# A minibinder against a Rhodobacterales DUF6974 protein

The starting design is a 76-residue minibinder whose first two helices are joined by a loop rich in aspartate. Its target is a DUF6974 domain-containing protein from a Rhodobacterales bacterium. The prediction gives this design no reliable position on the target. All structures here are computed, as is every judgment about binding drawn from them, and nothing is measured.

Target sequence: MDTLLISYTTVDFRTKTEMELALRRWDENKEKWLKKFKDAGMTSNINTQIWNKEGVFRIGRIFMYKDEKAFIACQKIFREFENENSDINRKISSSRGIVLDENILT

Starting design: SAEEEVRELVRRVLARFFQDEDDGDGLYSDEMMGLLERLGALMDRAEEDAELRRRIAEALEDEDLTAEEFFDILEQ

Modelled complex:
Amino acid sequence: MDTLLISYTTVDFRTKTEMELALRRWDENKEKWLKKFKDAGMTSNINTQIWNKEGVFRIGRIFMYKDEKAFIACQKIFREFENENSDINRKISSSRGIVLDENILT
Amino acid sequence: SAEEEVRELVRRVLARFFQDEDDGDGLYSDEMMGLLERLGALMDRAEEDAELRRRIAEALEDEDLTAEEFFDILEQ
Repeated sequence: MDTLLISYTTVDFRTKTEMELALRRWDENKEKWLKKFKDAGMTSNINTQIWNKEGVFRIGRIFMYKDEKAFIACQKIFREFENENSDINRKISSSRGIVLDENILT
Repeated sequence: SAEEEVRELVRRVLARFFQDEDDGDGLYSDEMMGLLERLGALMDRAEEDAELRRRIAEALEDEDLTAEEFFDILEQ
């Protein structure tokens, strides 16, 4: 029920063209990947274009998991994803948080 | 409850043994993936074994254990 942990990922691209290619490829393939993540227990994914950092081409991604089992299973899927997308030059950085509390204001 | 205790133990183990290197990309090596699978198996056992949950908590207080030593002790 409650989210156990969240992964905060940024993806940096050298050029705008490479970022746009990655975004288009995600749109074209996301149903396959989201099904794999859902079946493994990921509960939410949010993807953003980072807008407030001058001179960078950066996407932010959020992944939420209800438990460690879901998190572990999804790491295997991310390795598969990286293998299929290794042709796009990018730098991935992830931070992970253990949820201390969650407040839903709607 | 057992589920709440296990979640807290998972949080503690992740925080202690699964930190990234500075400037790392956050992707896990094959070695770290193996340790994550051991974590999953250990916590599955802990859900139904209160004494194991106590042993995990006790082992976490030993700040000198490596991840390998931690899992070796608790898998006995």

Each trial alters the working design, the best one up to that point, and is compared with it.

## The loop and its flanking helices

Trial 1 changes D to R at position 25 in the loop and D to Y at position 30 in helix 2, and predicted binding is about the same. Removing these negative charges leaves the binder without a dependable placement, so there are no contacts to compare. The starting design remains the working design.

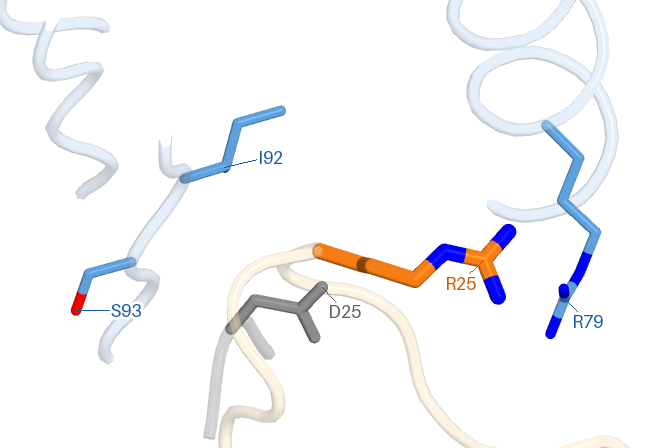
D to R at binder position 25 near target R79, I92 and S93, with the old side chain gray, the new one orange and target residues blue. These views use one predicted model apiece and draw its polar contacts as dashes; the text goes by what most predictions agree on, which may be fewer bonds.

Trial 2 combines V to K at position 10 in helix 1 with Y to I at position 28 in the loop, and the modelled interaction gets much stronger. The binder now has a well-defined position. K10 lies against target L4 and E68 and forms a salt bridge with E68, which valine cannot do. I28 rests on target F71 and Q75, while its backbone hydrogen bonds to target Q75 and R79. The new charge pair and a more compact hydrophobic side chain may both help, but their shares cannot be separated. Both changes enter the working design.

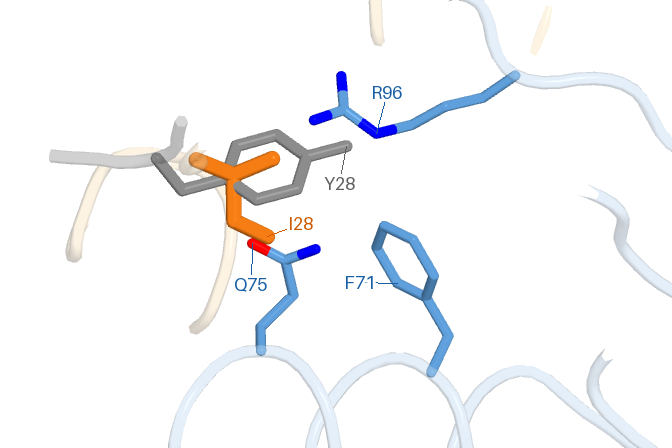
Y to I at binder position 28, with target F71, Q75 and R96.

In trial 3, K to S at position 10 and L to I at position 27 are predicted to destabilize the complex greatly. Before, K10 pairs with target E68, and L27 in the loop nestles against target F78, R79 and E82. Afterward the binder cannot be reliably placed. Serine is short and uncharged, and isoleucine branches closer to the backbone than leucine, so either could be responsible. Both are dropped.

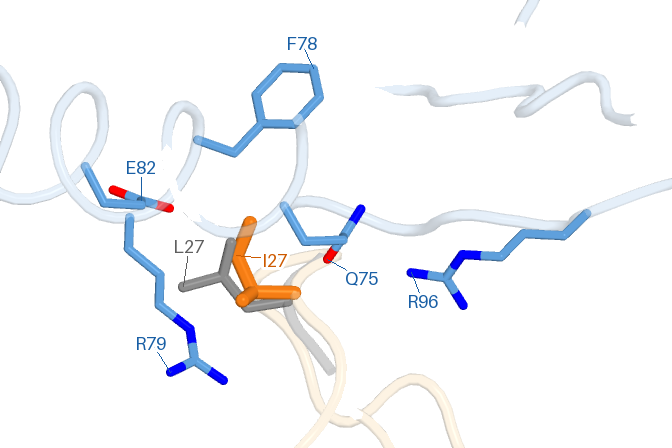
L to I at binder position 27, with target Q75, F78, R79, E82 and R96.

## The acidic stretch of the loop

Trial 4 changes D to V at position 20, and the design is expected to be a weaker binder. D20 forms a salt bridge with target R96, whereas valine keeps no consistent contact with the target. The lost charge pair is the likely cost, and D20 stays.

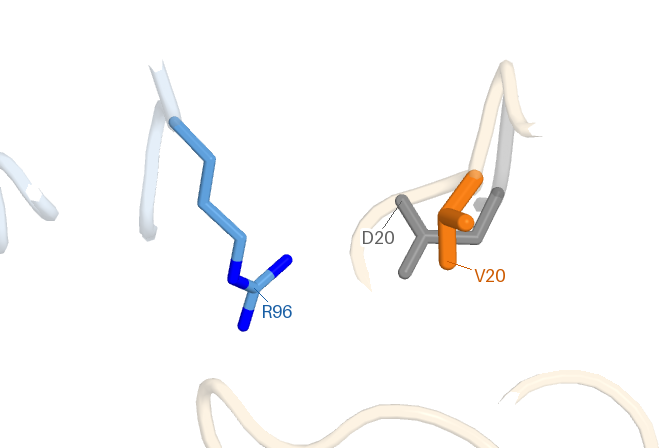
D to V at binder position 20, with target R96.

D to M at position 22, in trial 5, is computed to be unfavorable. D22 sits against S93 on a target strand and hydrogen bonds to it. Methionine finds no lasting contact, and the binder's neighboring D23 takes over the interaction with S93. That substitute apparently falls short, suggesting that a short polar side chain serves best at position 22 itself. The change is discarded.

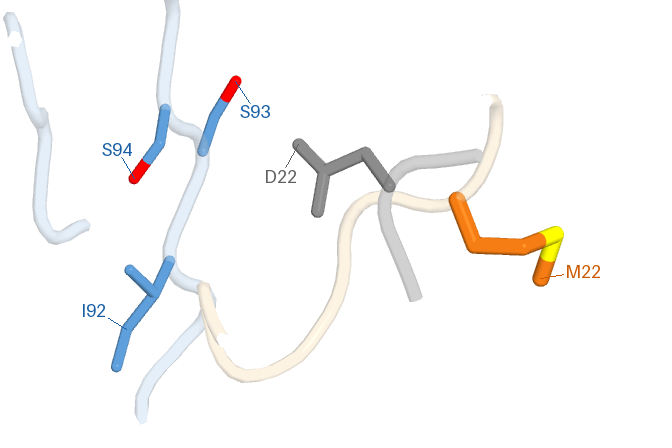
D to M at binder position 22, with target I92, S93 and S94.

Trial 6 makes D to N at position 25 and D to F at position 44, and the design is predicted to bind far worse. D25 only grazes target E82 and I92, and asparagine still grazes I92. In helix 2, D44 has a salt bridge with target K69, which phenylalanine replaces with no stable contact. Binder R7 and D22 also lose their packing against target L4 and S93, respectively. The broken bridge is a plausible cause, though the changes are not tested apart. Neither is kept.

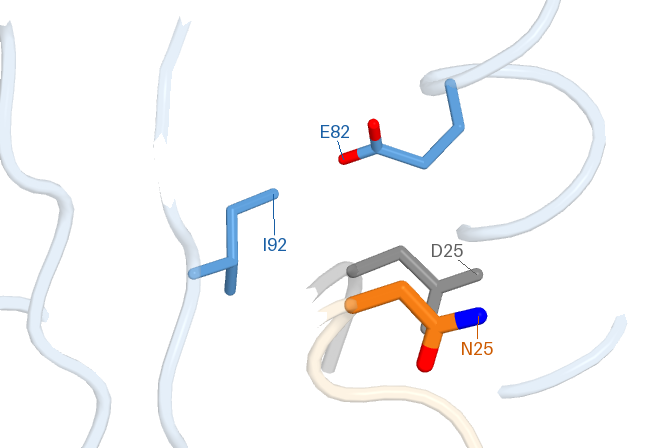
D to N at binder position 25, with target E82 and I92.

## Helix 1 and the junction of loop and helix 2

With R to K at position 11, in trial 7, the modelled interaction gets weaker. R11 lies against target I98. Lysine keeps that contact, adds target L4 and hydrogen bonds to the backbone of target V99. Meanwhile, binder R7 gives up its own bond to V99 and turns to the backbone of target T3. That displacement may matter more than the added contacts, since the charge is unchanged. R11 is retained.

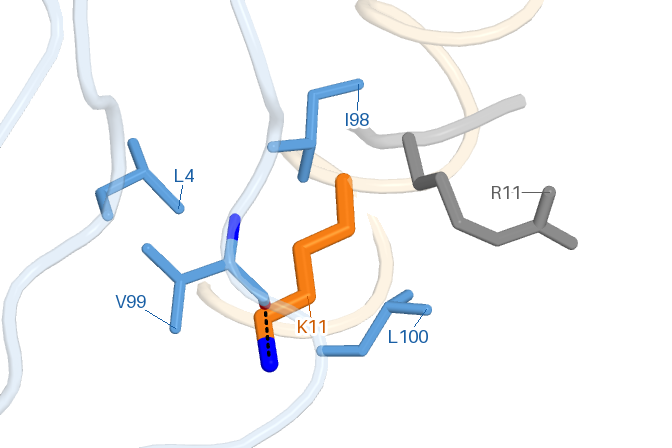
R to K at binder position 11, with target L4, I98, V99 and L100.

Trial 8, D to E at position 30, leaves predicted binding essentially unchanged. Both acids form a salt bridge with target R79, so this pairing seems to tolerate the extra length. With nothing gained, the working design keeps D30.

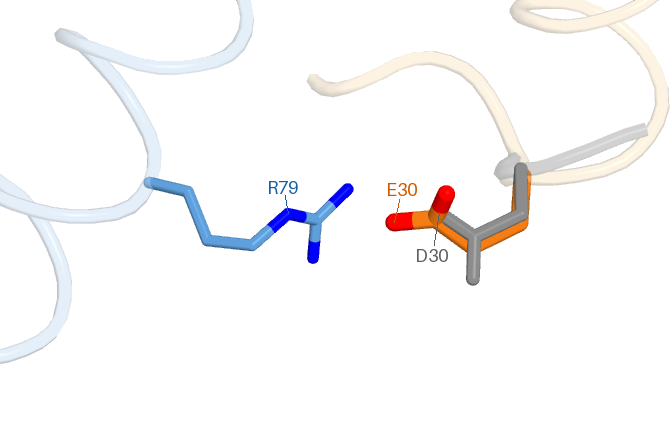
D to E at binder position 30, with target R79.

In trial 9, I to P at position 28 is computed to be roughly neutral. Proline covers target F71 and Q75 as isoleucine does, and also reaches target R96. The backbone hydrogen bond to target R79 survives, while the one to Q75 disappears, consistent with proline's lack of an amide hydrogen. Either compact nonpolar residue appears to fit, and I28 stays.

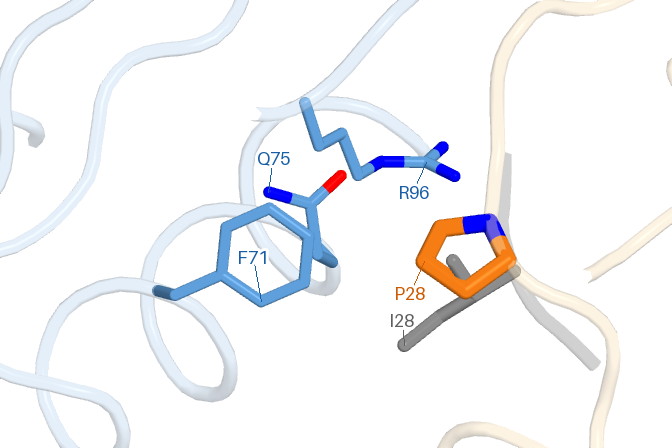
I to P at binder position 28, with target F71, Q75 and R96.

Trial 10 changes R to L at position 7 and is predicted to destabilize the complex. Leucine still touches target L4, but its side chain cannot make arginine's hydrogen bond to the backbone of target V99. Binder R11 picks up that bond instead. As in trial 7, this suggests the bond is better supplied from position 7. The change is set aside.

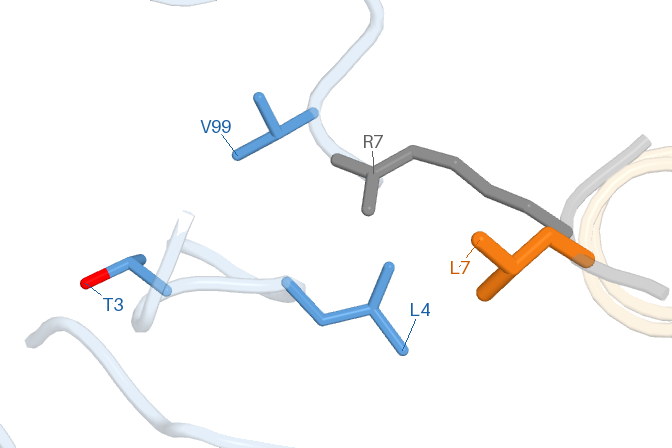
R to L at binder position 7, with target T3, L4 and V99.

## Packing along the helices and loop

Trial 11 pairs R to D at position 11 with M to G at position 33, and the result is expected to be a much weaker binder. R11 had covered target I98, and M33 in helix 2 had spanned I72, Q75 and K76 on a target helix. The complex now has no trustworthy arrangement. Each change removes a long packing side chain, and glycine may also loosen helix 2, so the blame cannot be assigned. Both are rejected.

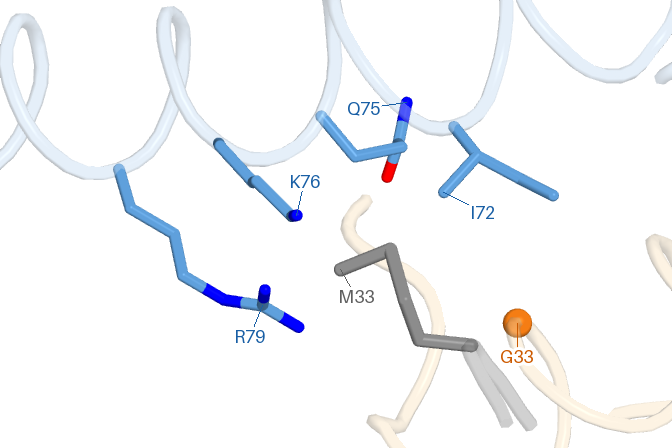
M to G at binder position 33, with target I72, Q75, K76 and R79.

Trial 12 makes M to D at position 33 alone, and the design is predicted to bind worse. Methionine's broad contact with target I72, Q75 and K76 shrinks to a light brush against I72 and R79. Although positive residues are nearby, aspartate forms no salt bridge. This spot seems to need nonpolar reach, and M33 remains.

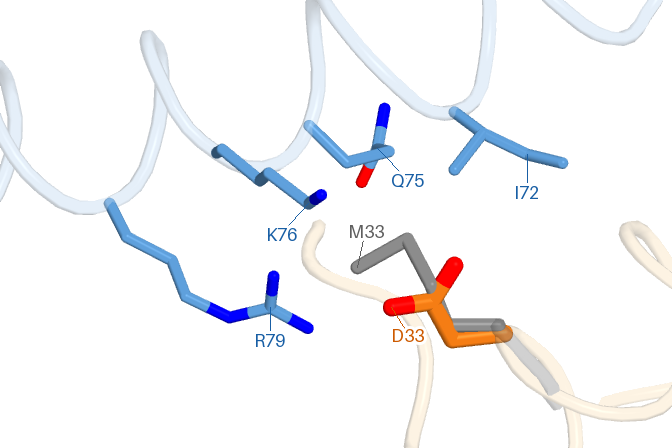
M to D at binder position 33, with target I72, Q75, K76 and R79.

In trial 13, I to H at position 28 and L to H at position 39 are computed to be highly unfavorable. The binder loses its defined placement, including the contacts of I28 with target F71, Q75 and R79. A polar ring may fit poorly there. L39 has no persistent target contact, but replacing it could disturb the binder's own fold. Neither change is carried forward.

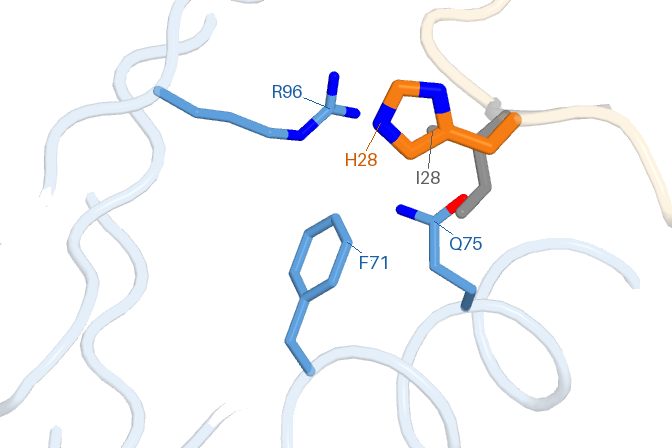
I to H at binder position 28, with target F71, Q75 and R96.

Trial 14 changes L to K at position 14 and I to M at position 28, and the modelled interaction gets far weaker. L14 in helix 1 had rested against target I98, and I28 against target F71 and Q75, but the binder's position is now uncertain. Lysine brings charge to a hydrophobic contact, while methionine is longer and more flexible than isoleucine. Either or both could explain the loss, and both are discarded.

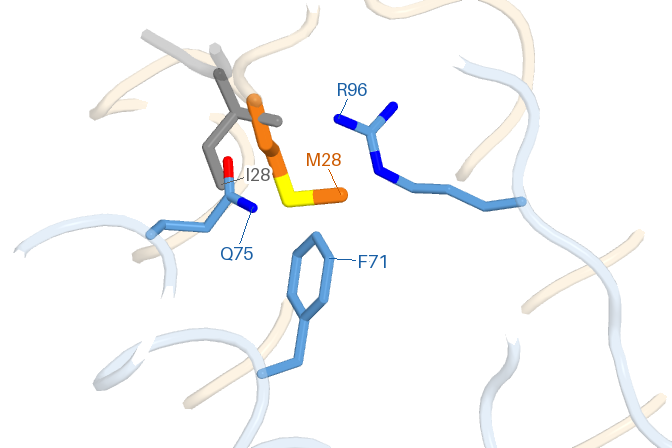
I to M at binder position 28, with target F71, Q75 and R96.

R to Y at position 7, in trial 15, makes little difference to predicted binding. Tyrosine leans on target I98 instead of L4 and preserves the hydrogen bond to the backbone of target V99. Read alongside the leucine result, this suggests that hydrogen bonding matters more here than positive charge. The working design keeps R7.

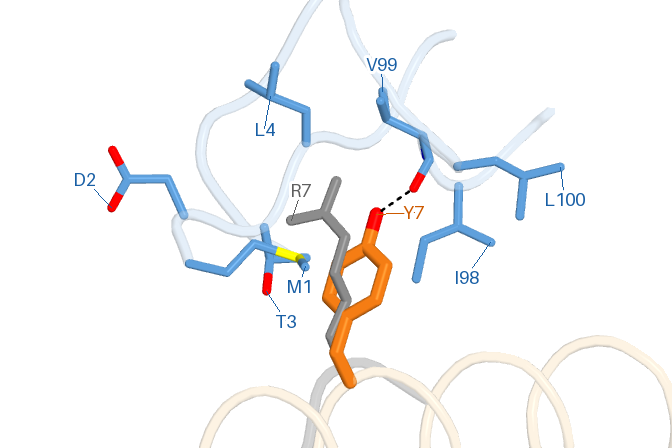
R to Y at binder position 7, with target M1, D2, T3, L4, I98, V99 and L100.

## Helix 2 and the middle of the loop

Trial 16 changes G to A at position 40 and is predicted to stabilize the complex. Glycine hardly reaches target E68, whereas alanine sits against both E68 and K69. The methyl group probably fills a small gap, and alanine also favors a helix more than glycine does. Binder I28 loses its backbone hydrogen bond to target Q75, but the balance is favorable in the model, and A40 joins the working design.

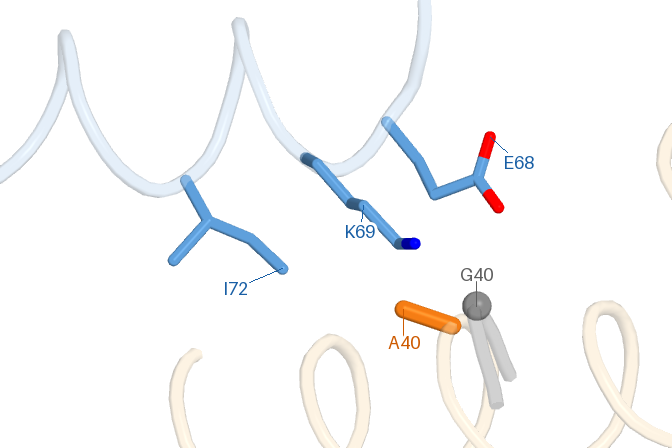
G to A at binder position 40, with target E68, K69 and I72.

With G to T at position 26, in trial 17, the design is expected to be a weaker binder. Threonine keeps glycine's backbone hydrogen bond to target R96, adds one to target Q75 and touches target F78. Binder I28 also regains its bond to Q75. However, binder G24 loses its backbone pairing with target I92, and binder E37 loses its salt bridge with target K76. The branched side chain may shift the loop at a cost greater than the local gains. G26 stays.

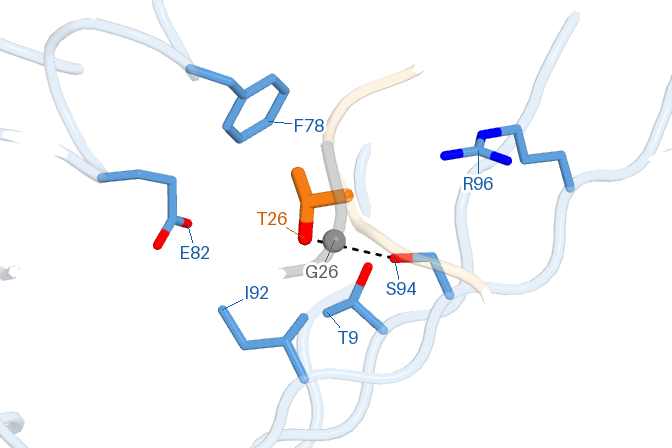
G to T at binder position 26, with target T9, F78, E82, I92, S94 and R96.

Trial 18, D to W at position 20, is computed to be unfavorable. Tryptophan lies against target R96, but the salt bridge is gone. Together with the valine result, this suggests that R96 is best met by a negative charge, and D20 is retained.

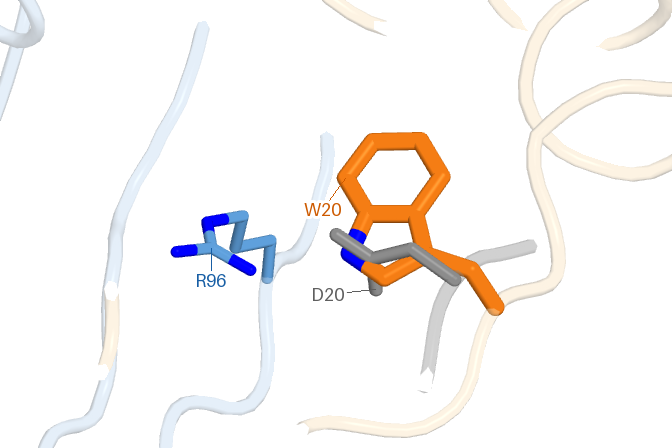
D to W at binder position 20, with target R96.

In trial 19, E to K at position 47 leaves the modelled interaction about as strong as before. Neither residue makes a sustained contact with the target, which probably explains why reversing the charge matters so little. The change is not adopted.

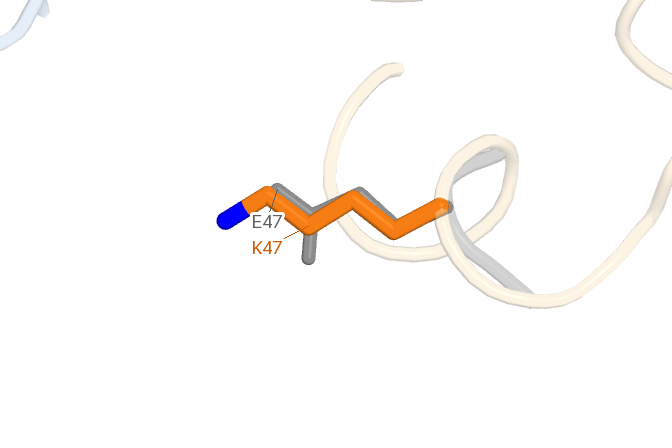
E to K at binder position 47, with no target residue close enough to be drawn.

## What the predictions favor

The best design overall comes from trial 16 and carries V to K at position 10, Y to I at position 28 and G to A at position 40. It has a confidently modelled interface and is predicted to bind far better than the starting design.

Final design: SAEEEVRELKRRVLARFFQDEDDGDGLISDEMMGLLERLAALMDRAEEDAELRRRIAEALEDEDLTAEEFFDILEQ

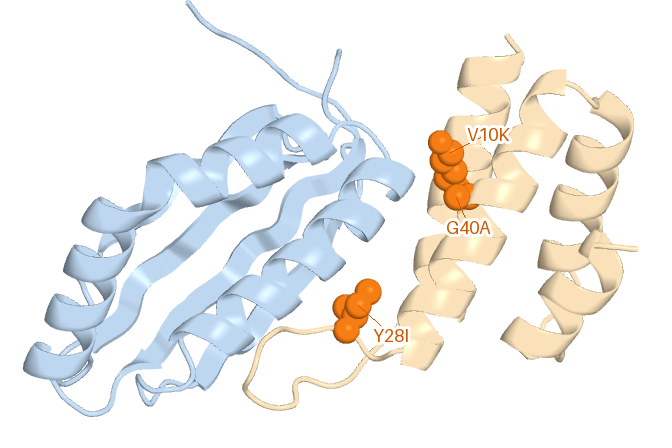
The whole final complex, with the target pale blue, the binder pale orange and the side chains that differ from the start as orange spheres.

Along the target helix from E68 to E82, the predictions favor nonpolar packing bordered by complementary charges. Binder L27, M33 and L36 supply much of the packing, with a compact isoleucine or proline at position 28 and a small alanine at position 40. Binder K10 pairs with target E68, either acid at position 30 with R79, E37 with K76, and D44 with K69. Of these positions, only 28, 30, 33 and 40 are tested by single changes, so the others are less certain.

Along the target's strands, the favored loop has an acid at position 20 for target R96, a short hydrogen-bonding side chain at position 22 for target S93, and glycine at position 26, with binder G24 bonded to the backbone of target I92. Helix 1 does best with arginine at position 11 against target I98, and with arginine or tyrosine at position 7 to bond to the backbone of target V99.

The predictions argue against replacing the polar contacts at positions 7, 20 and 22 with hydrophobic side chains, or shortening M33 to an acid. They also disfavor gaining local contacts, as lysine at position 11 and threonine at position 26 do, at the expense of bonds elsewhere in the interface.